# Antibody swaps against a monooxygenase

The target is an antibiotic biosynthesis monooxygenase from Pseudomonadota.

Target sequence: MSGNADSRIHPDGAIAVIFAAQHSGSDAEAYGVMAEAMDALAARQPGYLGMDHAGSEGGFGITVSYWADDASARAWRDNPEHRAAREAGRDRWYDRYTLHVARIERGYAWP

Starting antibody Fv, numbered sequentially along each chain: VH: QITLKESGPTLVKPTQTLTLTCSFSGFSFNNALTRVGWIRQPPGKALEWLALIGFMDVQYHTTSLKTRLTISKDTSKNQVVLTMTNMDPVDTATYYCARFDYGAPKGSLPADIWGQGTTVTVSS VL: ELVLTQPPSVSAAPGQKVTISCSGSSSNIGDYGVSWYQQLPGTAPKLLIYDNNKRPSGIPDRFSGSKSGTSATLGITGLQTGDEADYYCGTYPSDGNEYVFGGGTELTVL

Folding the sequences together gives this model.
Amino acid sequence: MSGNADSRIHPDGAIAVIFAAQHSGSDAEAYGVMAEAMDALAARQPGYLGMDHAGSEGGFGITVSYWADDASARAWRDNPEHRAAREAGRDRWYDRYTLHVARIERGYAWP
Amino acid sequence: QITLKESGPTLVKPTQTLTLTCSFSGFSFNNALTRVGWIRQPPGKALEWLALIGFMDVQYHTTSLKTRLTISKDTSKNQVVLTMTNMDPVDTATYYCARFDYGAPKGSLPADIWGQGTTVTVSS
Amino acid sequence: ELVLTQPPSVSAAPGQKVTISCSGSSSNIGDYGVSWYQQLPGTAPKLLIYDNNKRPSGIPDRFSGSKSGTSATLGITGLQTGDEADYYCGTYPSDGNEYVFGGGTELTVL
């Protein structure tokens, strides 16, 4: 660790899970409730470091979650409530998505 | 004011199925982090966690009793129901429902509010 | 078998300090925080400590908690006769899918 205390900067070797999805537009209120719940549950998981969201007017969005190591990211993937939410997402809320798991080699923040 | 109250039979016979209801007020499952679960305590013995129910109706059960336990919720009635099959005299205990709530940012899910308990005797 | 081991009993005089241990293995005391519960005679348990060392509102600071490795400790200073109770530790095992309580410790204030 570089001794960085800034919570926006994650340690070298941390895992980023990059979820990029086209939302169907269906059932938006239910989706919002589920997404808020998953964000809150993820924040309680061991190894959770943070999360970034970005969306667009056309329904395309990216969520990046950050984890201390691959084991903690896999434990979140395998969480029963998260698994149930992902299955619902495929059925109700997403037209398509991609997911990439990456290892962070360095970070910095501005300001 | 947050409260939970257990209700159901106080006497059952061996082999019967026990159904207990936890009625709660002052919170709801609209907070998706809120859990409700069941704990029992045989007379003079330790607490034993039995089950809890989480978001999307995901059930968690103690492994030793998994085939005998079902837990469900009715969000509109603010109720959680525990069903335990094939009761035996060794299942005589005080049964508590409790809230397991989001108040621990680093992976803890304490039983933070407890009901008063209901004593169930299993006897012929 | 998921087991949290506590001493069956501890005792100390009014005004003194006592500690209560909770020992597990890496499979049951790990990444999830340890909580402590007080059960006064004839009553339901009450949350005393959560997330290893945090106190809920209303719990005086003479109650403290800590965790080191696979062991957790409840500390009580300034003992009062009203502290006579059973004390339980609790946590989630490493997979996070079950909750487990320790066997309980009876505190006597002599």

All structures and binding outcomes here are computed predictions, with no experiment behind them.

## 1. VH Phe55Tyr

Q: VH Phe55 in CDR-H2 rests against target Met34, Ala37, Met38 and Glu81, and its backbone hydrogen-bonds to that glutamate. Does Phe55Tyr hurt or help binding?

A: It is predicted to hurt, so the starting design remains the baseline. Tyrosine keeps only target Ala37, although VH Met56 now touches target Glu81 and the VH Pro105 backbone bonds to target Arg44. The added hydroxyl may suit this largely nonpolar patch poorly.

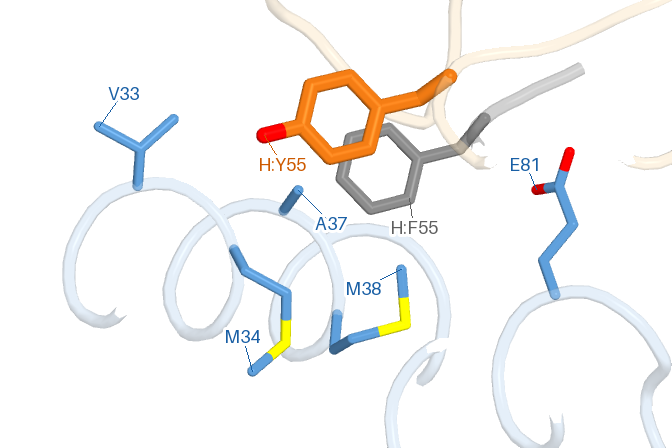
VH Phe55Tyr, with the old side chain gray, the new one orange, and target residues including Met34, Ala37, Met38 and Glu81 blue. These views use one predicted model apiece and draw its polar contacts as dashes; some don't hold up in repeat predictions, and the text doesn't count them.

## 2. VH Met56Leu

Q: VH Met56 in CDR-H2 lies against Ala84 on a target helix. What verdict would you give Met56Leu?

A: Very unfavourable; predicted binding drops sharply. This candidate has no reliably modelled placement, so contacts cannot explain the loss. Branched leucine may fail to fit where flexible methionine does.

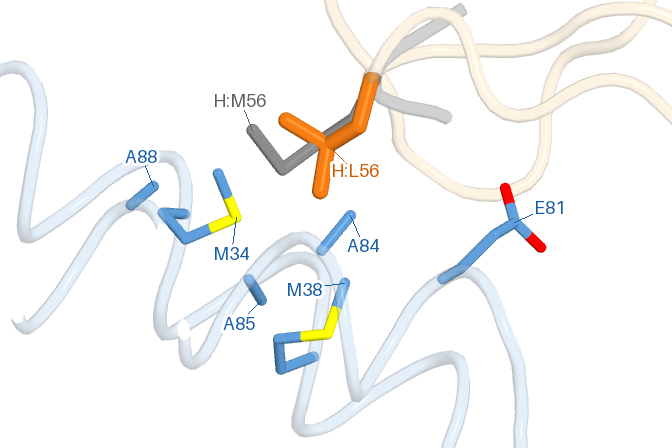
VH Met56Leu near target Glu81, Ala84 and Ala85.

## 3. VL Pro93Asp

Q: VL Pro93 in CDR-L3 makes no lasting contact with the target. Does Pro93Asp improve binding?

A: Yes, in the prediction, and this candidate becomes the baseline. Aspartate has no steady partner either, but VH Tyr102 gains packing with target Leu41 and a hydrogen bond to target Asn79, while the VH Gly103 backbone bonds to target Arg44. Packing lapses between VH Phe55 and target Glu81, and between VL Asp31 and target Pro46. Removing a rigid proline may let neighbouring loops settle differently.

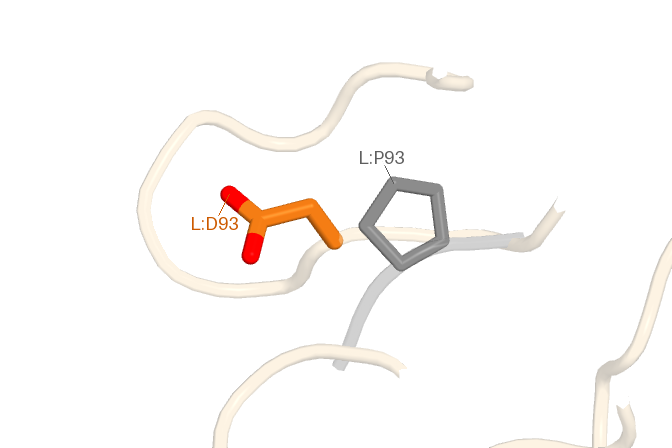
VL Pro93Asp, with no target residue near enough to draw.

## 4. VH Pro110Ile/VL Asn97Glu

Q: VH Pro110 in CDR-H3 has no regular target partner, while VL Asn97 in CDR-L3 touches target Pro80. How does Pro110Ile/Asn97Glu look for binding?

A: Promising: predicted binding improves, and both swaps join the baseline. VL Glu97 keeps target Pro80 and adds a salt bridge to target Arg83; VH Ile110 makes no steady contact. VH Tyr102 now leans on target Arg44 and VL Asp31 regains target Pro46, though CDR-H3 loses hydrogen bonds to target Asn79 and Arg44. The charge pair is a plausible cause, but neither swap is tested alone.

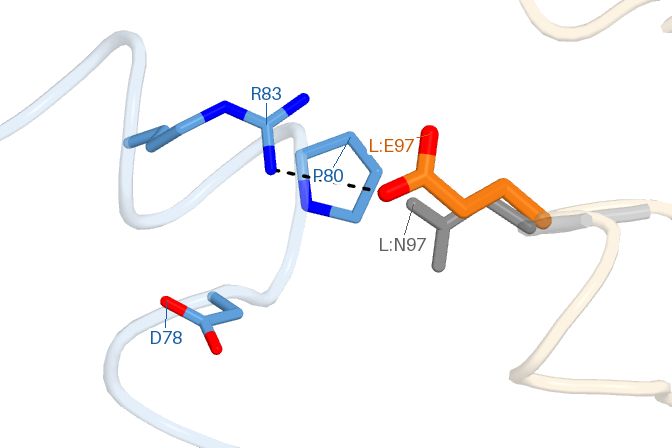
VL Asn97Glu near target Asp78, Pro80 and Arg83.

## 5. VL Asp31Leu

Q: VL Asp31 in CDR-L1 sits against Pro46 in a target loop. Should I expect Asp31Leu to boost binding?

A: Yes, a boost is predicted, and the swap enters the baseline. Leucine keeps that contact, and VH Lys106 gains a hydrogen bond to the backbone of target Tyr48. A nonpolar side chain probably suits the proline ring better than a carboxylate, which is costly to remove from water.

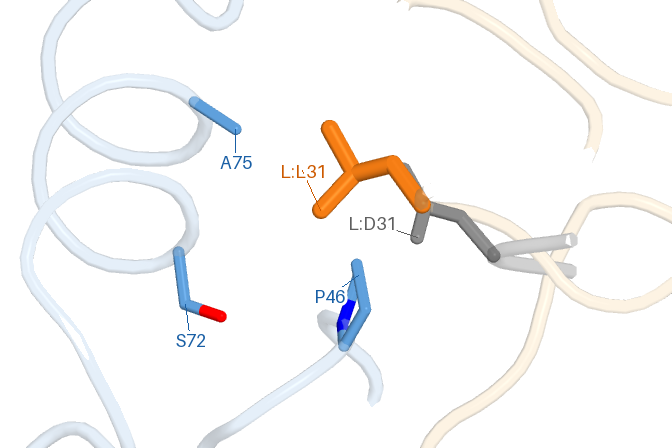
VL Asp31Leu near target Pro46, Ser72 and Ala75.

## 6. VL Tyr92Val

Q: VL Tyr92 in CDR-L3 only grazes target Pro80. Does Tyr92Val hurt or help?

A: It hurts modelled binding. Valine has no steady target contact. VH Phe55 regains packing with target Glu81, but VH Tyr102 loses target Leu41, VH Lys106 loses its bond to target Tyr48, and the VL Glu97 salt bridge to target Arg83 breaks. The large ring may brace the surrounding loops.

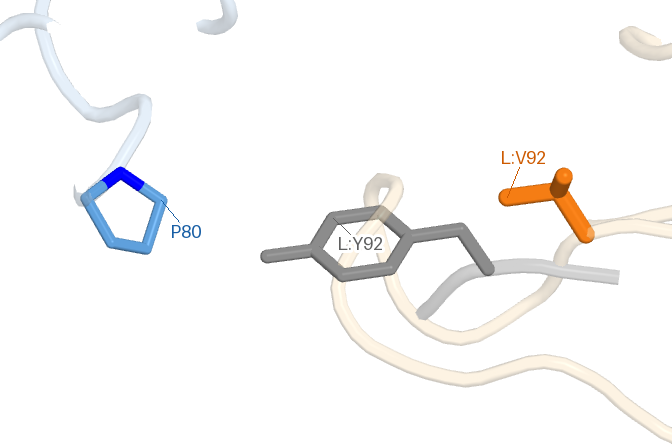
VL Tyr92Val near target Pro80.

## 7. VH Tyr60Lys

Q: VH Tyr60 in CDR-H2 lies across target Pro80 and Glu81, hydrogen-bonding to the latter. What is your verdict on Tyr60Lys?

A: Strongly unfavourable; computed binding falls far below the baseline. Lysine keeps target Pro80 but forms no salt bridge with Glu81. VH Met56 picks up target Met34, while VH Lys106 loses its bond to target Tyr48. A complementary charge apparently cannot replace a ring holding a hydroxyl in position.

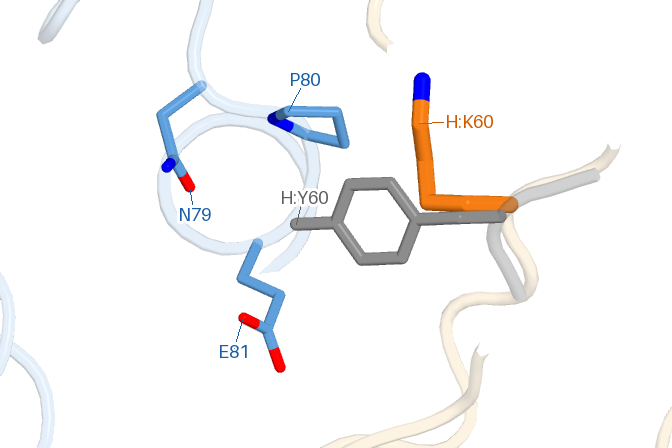
VH Tyr60Lys near target Asn79, Pro80 and Glu81.

## 8. VH Arg35Tyr/Tyr60Lys

Q: VH Arg35 in CDR-H1 forms a salt bridge with target Glu81, which also receives the VH Tyr60 hydrogen bond. Does Arg35Tyr/Tyr60Lys improve binding?

A: No, predicted binding is far worse. The placement is too uncertain to assign contacts. Changing both partners of target Glu81 may remove an anchor, but Tyr60Lys is very damaging by itself, so the share due to Arg35Tyr is unknown.

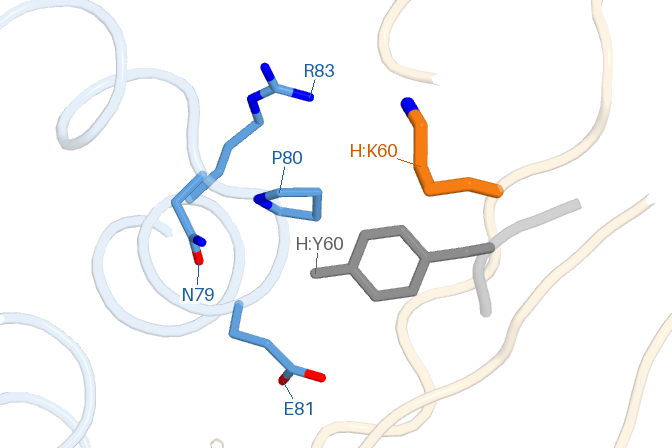
VH Tyr60Lys near target Asn79, Pro80, Glu81 and Arg83.

## 9. VH Tyr102Ala/VL Tyr32Ala

Q: VH Tyr102 in CDR-H3 presses against target Leu41 and Arg44, with a backbone hydrogen bond to the arginine. VL Tyr32 in CDR-L1 touches target Pro46. How does Tyr102Ala/Tyr32Ala look?

A: Very poor; predicted binding deteriorates greatly. VH Ala102 only brushes target Arg44, and VL Ala32 hardly reaches target Pro46, although VH Phe55 adds packing with target Glu81. Methyl groups probably cannot fill the space the rings leave. Which ring matters more is unresolved.

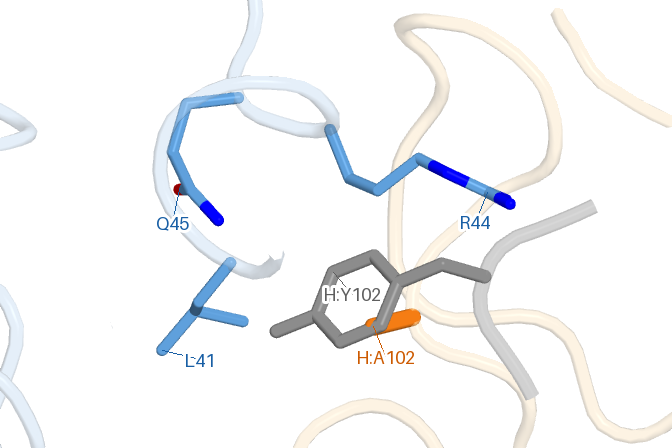
VH Tyr102Ala near target Leu41, Arg44 and Gln45.

## 10. VH Pro105Glu/Lys106Glu

Q: In CDR-H3, VH Pro105 skims target Ala43 and Arg44, while VH Lys106 rests on target Tyr48 and hydrogen-bonds to its backbone. Should I expect a boost from Pro105Glu/Lys106Glu?

A: No, expect little change; the baseline stays. Both glutamates graze target Arg44 without forming a salt bridge, and VH Glu106 also brushes target Pro46. The lysine's contacts appear dispensable.

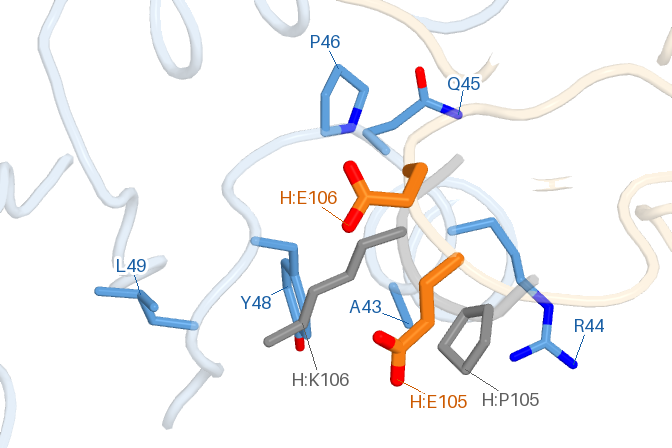
VH Pro105Glu/Lys106Glu near target Ala43, Arg44, Pro46 and Tyr48.

## 11. VH Pro105Glu

Q: VH Pro105 lightly touches target Ala43 and Arg44. Does Pro105Glu alone hurt or help?

A: Neither; predicted binding is about level, and the baseline keeps proline. Glutamate finds no lasting partner, suggesting that this position is too peripheral to use the charge of target Arg44.

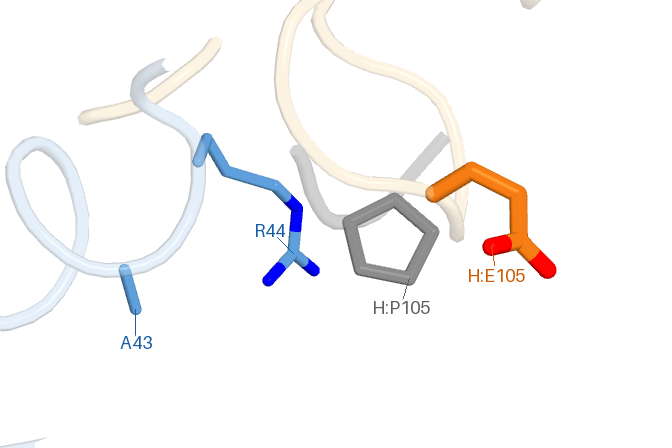
VH Pro105Glu near target Ala43 and Arg44.

## 12. VH Leu33Glu/Arg35His

Q: In CDR-H1, VH Leu33 nestles against Ala40, Leu41 and Arg44 on a target helix, and VH Arg35 pairs with target Glu81. What verdict does Leu33Glu/Arg35His get?

A: Unfavourable; modelled binding goes down. VH Glu33 forms a salt bridge with target Arg44 but gives up target Ala40 and Leu41. VH His35 touches target Glu81, with a hydrogen bond replacing the salt bridge.

The antibody also shifts. Among the rearranged contacts, VH Phe55 loses target Met38 and its bond to target Glu81, and target Ala84 passes from VH Met56 to VH Val58. The new charge pair seemingly cannot repay these losses, though neither swap can be blamed alone.

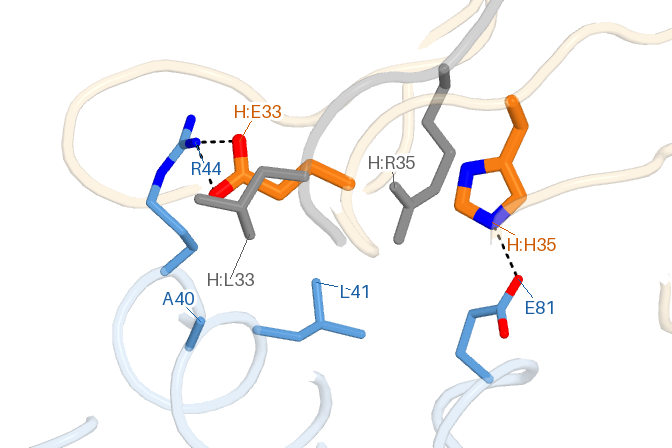
VH Leu33Glu/Arg35His near target Ala40, Leu41, Arg44 and Glu81.

## 13. VH Phe55Tyr/VL Tyr92Arg

Q: VH Phe55 contacts target Ala37 and Met38 and bonds through its backbone to target Glu81. VL Tyr92 just reaches target Pro80. Does Phe55Tyr/Tyr92Arg improve binding?

A: No, it makes predicted binding much worse. VH Tyr55 keeps those contacts, while VL Arg92 has no steady partner. VH Met56 gains target Met34 and Glu81, but VH Tyr60 loses packing with target Pro80 and Glu81, and VL Leu31 leaves target Pro46. Lost bracing by VL Tyr92 may contribute, but Phe55Tyr is also unfavourable in candidate 1.

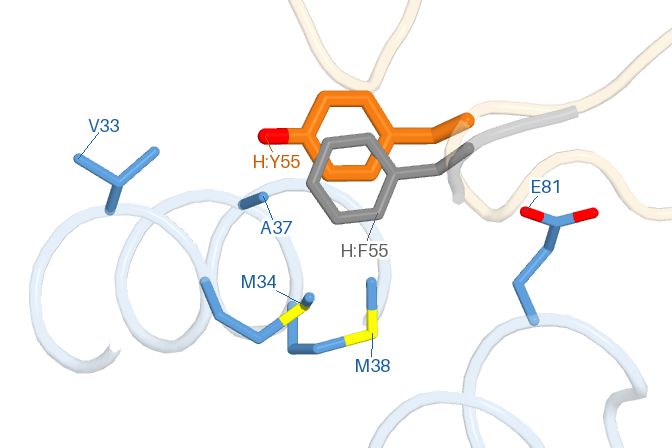
VH Phe55Tyr near target Ala37, Met38 and Glu81.

## 14. VH Tyr60Trp/VL Glu97Leu

Q: VH Tyr60 hydrogen-bonds to target Glu81, VL Glu97 pairs with target Arg83, and both touch target Pro80. How does Tyr60Trp/Glu97Leu look?

A: Poor; computed binding weakens. Tryptophan covers target Pro80 and Glu81 without the hydrogen bond, and leucine only skims target Asp78 and Arg83. Bulk seems unable to replace these polar interactions, though their separate costs are unknown.

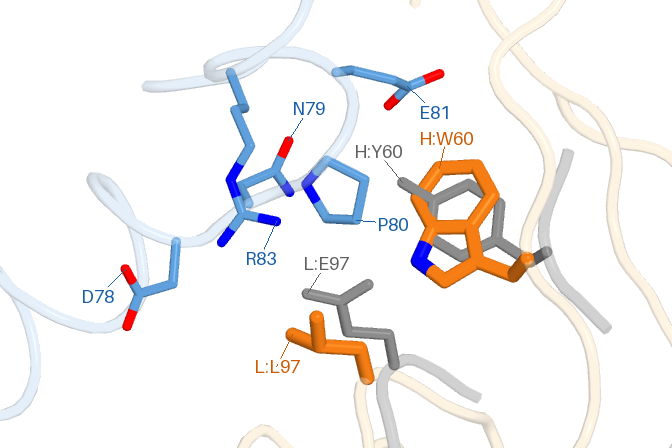
VH Tyr60Trp/VL Glu97Leu near target Asp78, Pro80, Glu81 and Arg83.

## 15. VL Leu31Ile

Q: VL Leu31 rests on target Pro46. Should I expect Leu31Ile to boost binding?

A: No, expect much the same binding, so leucine stays. Isoleucine keeps target Pro46 and also reaches target Ala71. Nonpolar character seems to matter more here than exact branching.

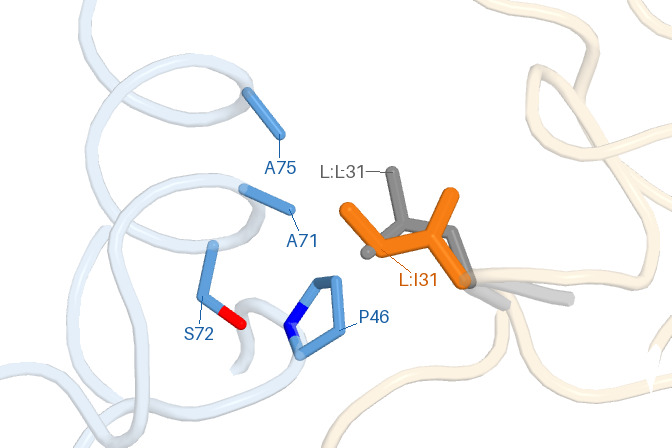
VL Leu31Ile near target Pro46 and Ala71.

## 16. VH Lys106Pro

Q: VH Lys106 touches target Tyr48 and bonds to its backbone. Does Lys106Pro hurt or help?

A: Neither, by prediction, and the baseline is unchanged. Proline gives up target Tyr48 and merely brushes target Arg44 and Gln45. As in candidate 10, the lysine's hydrogen bond seems to add little.

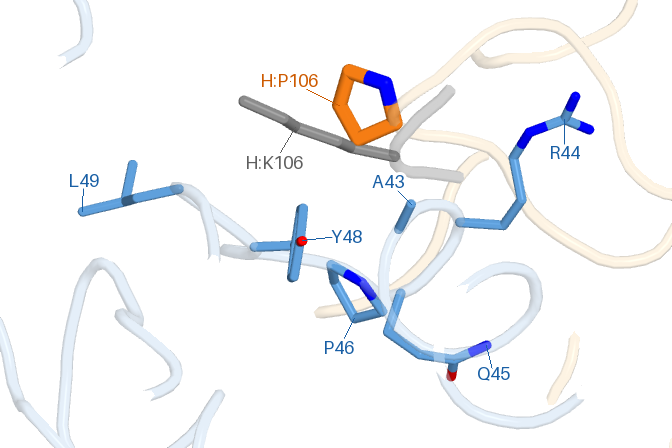
VH Lys106Pro near target Arg44, Gln45 and Tyr48.

## What the predictions favour

Candidate 5 is the best overall, carrying VH Pro110Ile and VL Asp31Leu/Pro93Asp/Asn97Glu. Its predicted binding is far better than the starting design's, and its interface is modelled with confidence.

Final sequence: VH: QITLKESGPTLVKPTQTLTLTCSFSGFSFNNALTRVGWIRQPPGKALEWLALIGFMDVQYHTTSLKTRLTISKDTSKNQVVLTMTNMDPVDTATYYCARFDYGAPKGSLIADIWGQGTTVTVSS VL: ELVLTQPPSVSAAPGQKVTISCSGSSSNIGLYGVSWYQQLPGTAPKLLIYDNNKRPSGIPDRFSGSKSGTSATLGITGLQTGDEADYYCGTYDSDGEEYVFGGGTELTVL

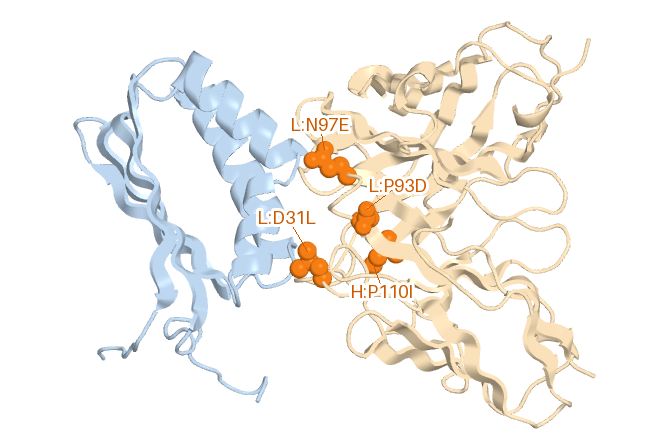
The final complex, with the target pale blue, the antibody pale orange, and side chains that differ from the start as orange spheres.

On the target's helices, the predictions favour nonpolar and aromatic packing: VH Leu33 and Tyr102 against target Leu41 and Arg44, VH Phe55 against target Ala37 and Met38, and flexible VH Met56 against target Ala84 and Ala85. Target Pro46 suits leucine or isoleucine at VL position 31, beside VL Tyr32.

Around target Pro80, they favour well-placed polar partners: VH Arg35 and Tyr60 for target Glu81, and VL Glu97 for target Arg83, although the evidence for both salt bridges comes from paired swaps. VL Tyr92 and Asp93 are favoured despite little direct contact, while VH positions 105 and 106 tolerate the swaps tried.

The predictions argue against adding a hydroxyl to VH Phe55, replacing VH Met56 with leucine, shrinking the contacting or supporting tyrosines, and trading established packing for a charge simply because an opposite charge lies nearby.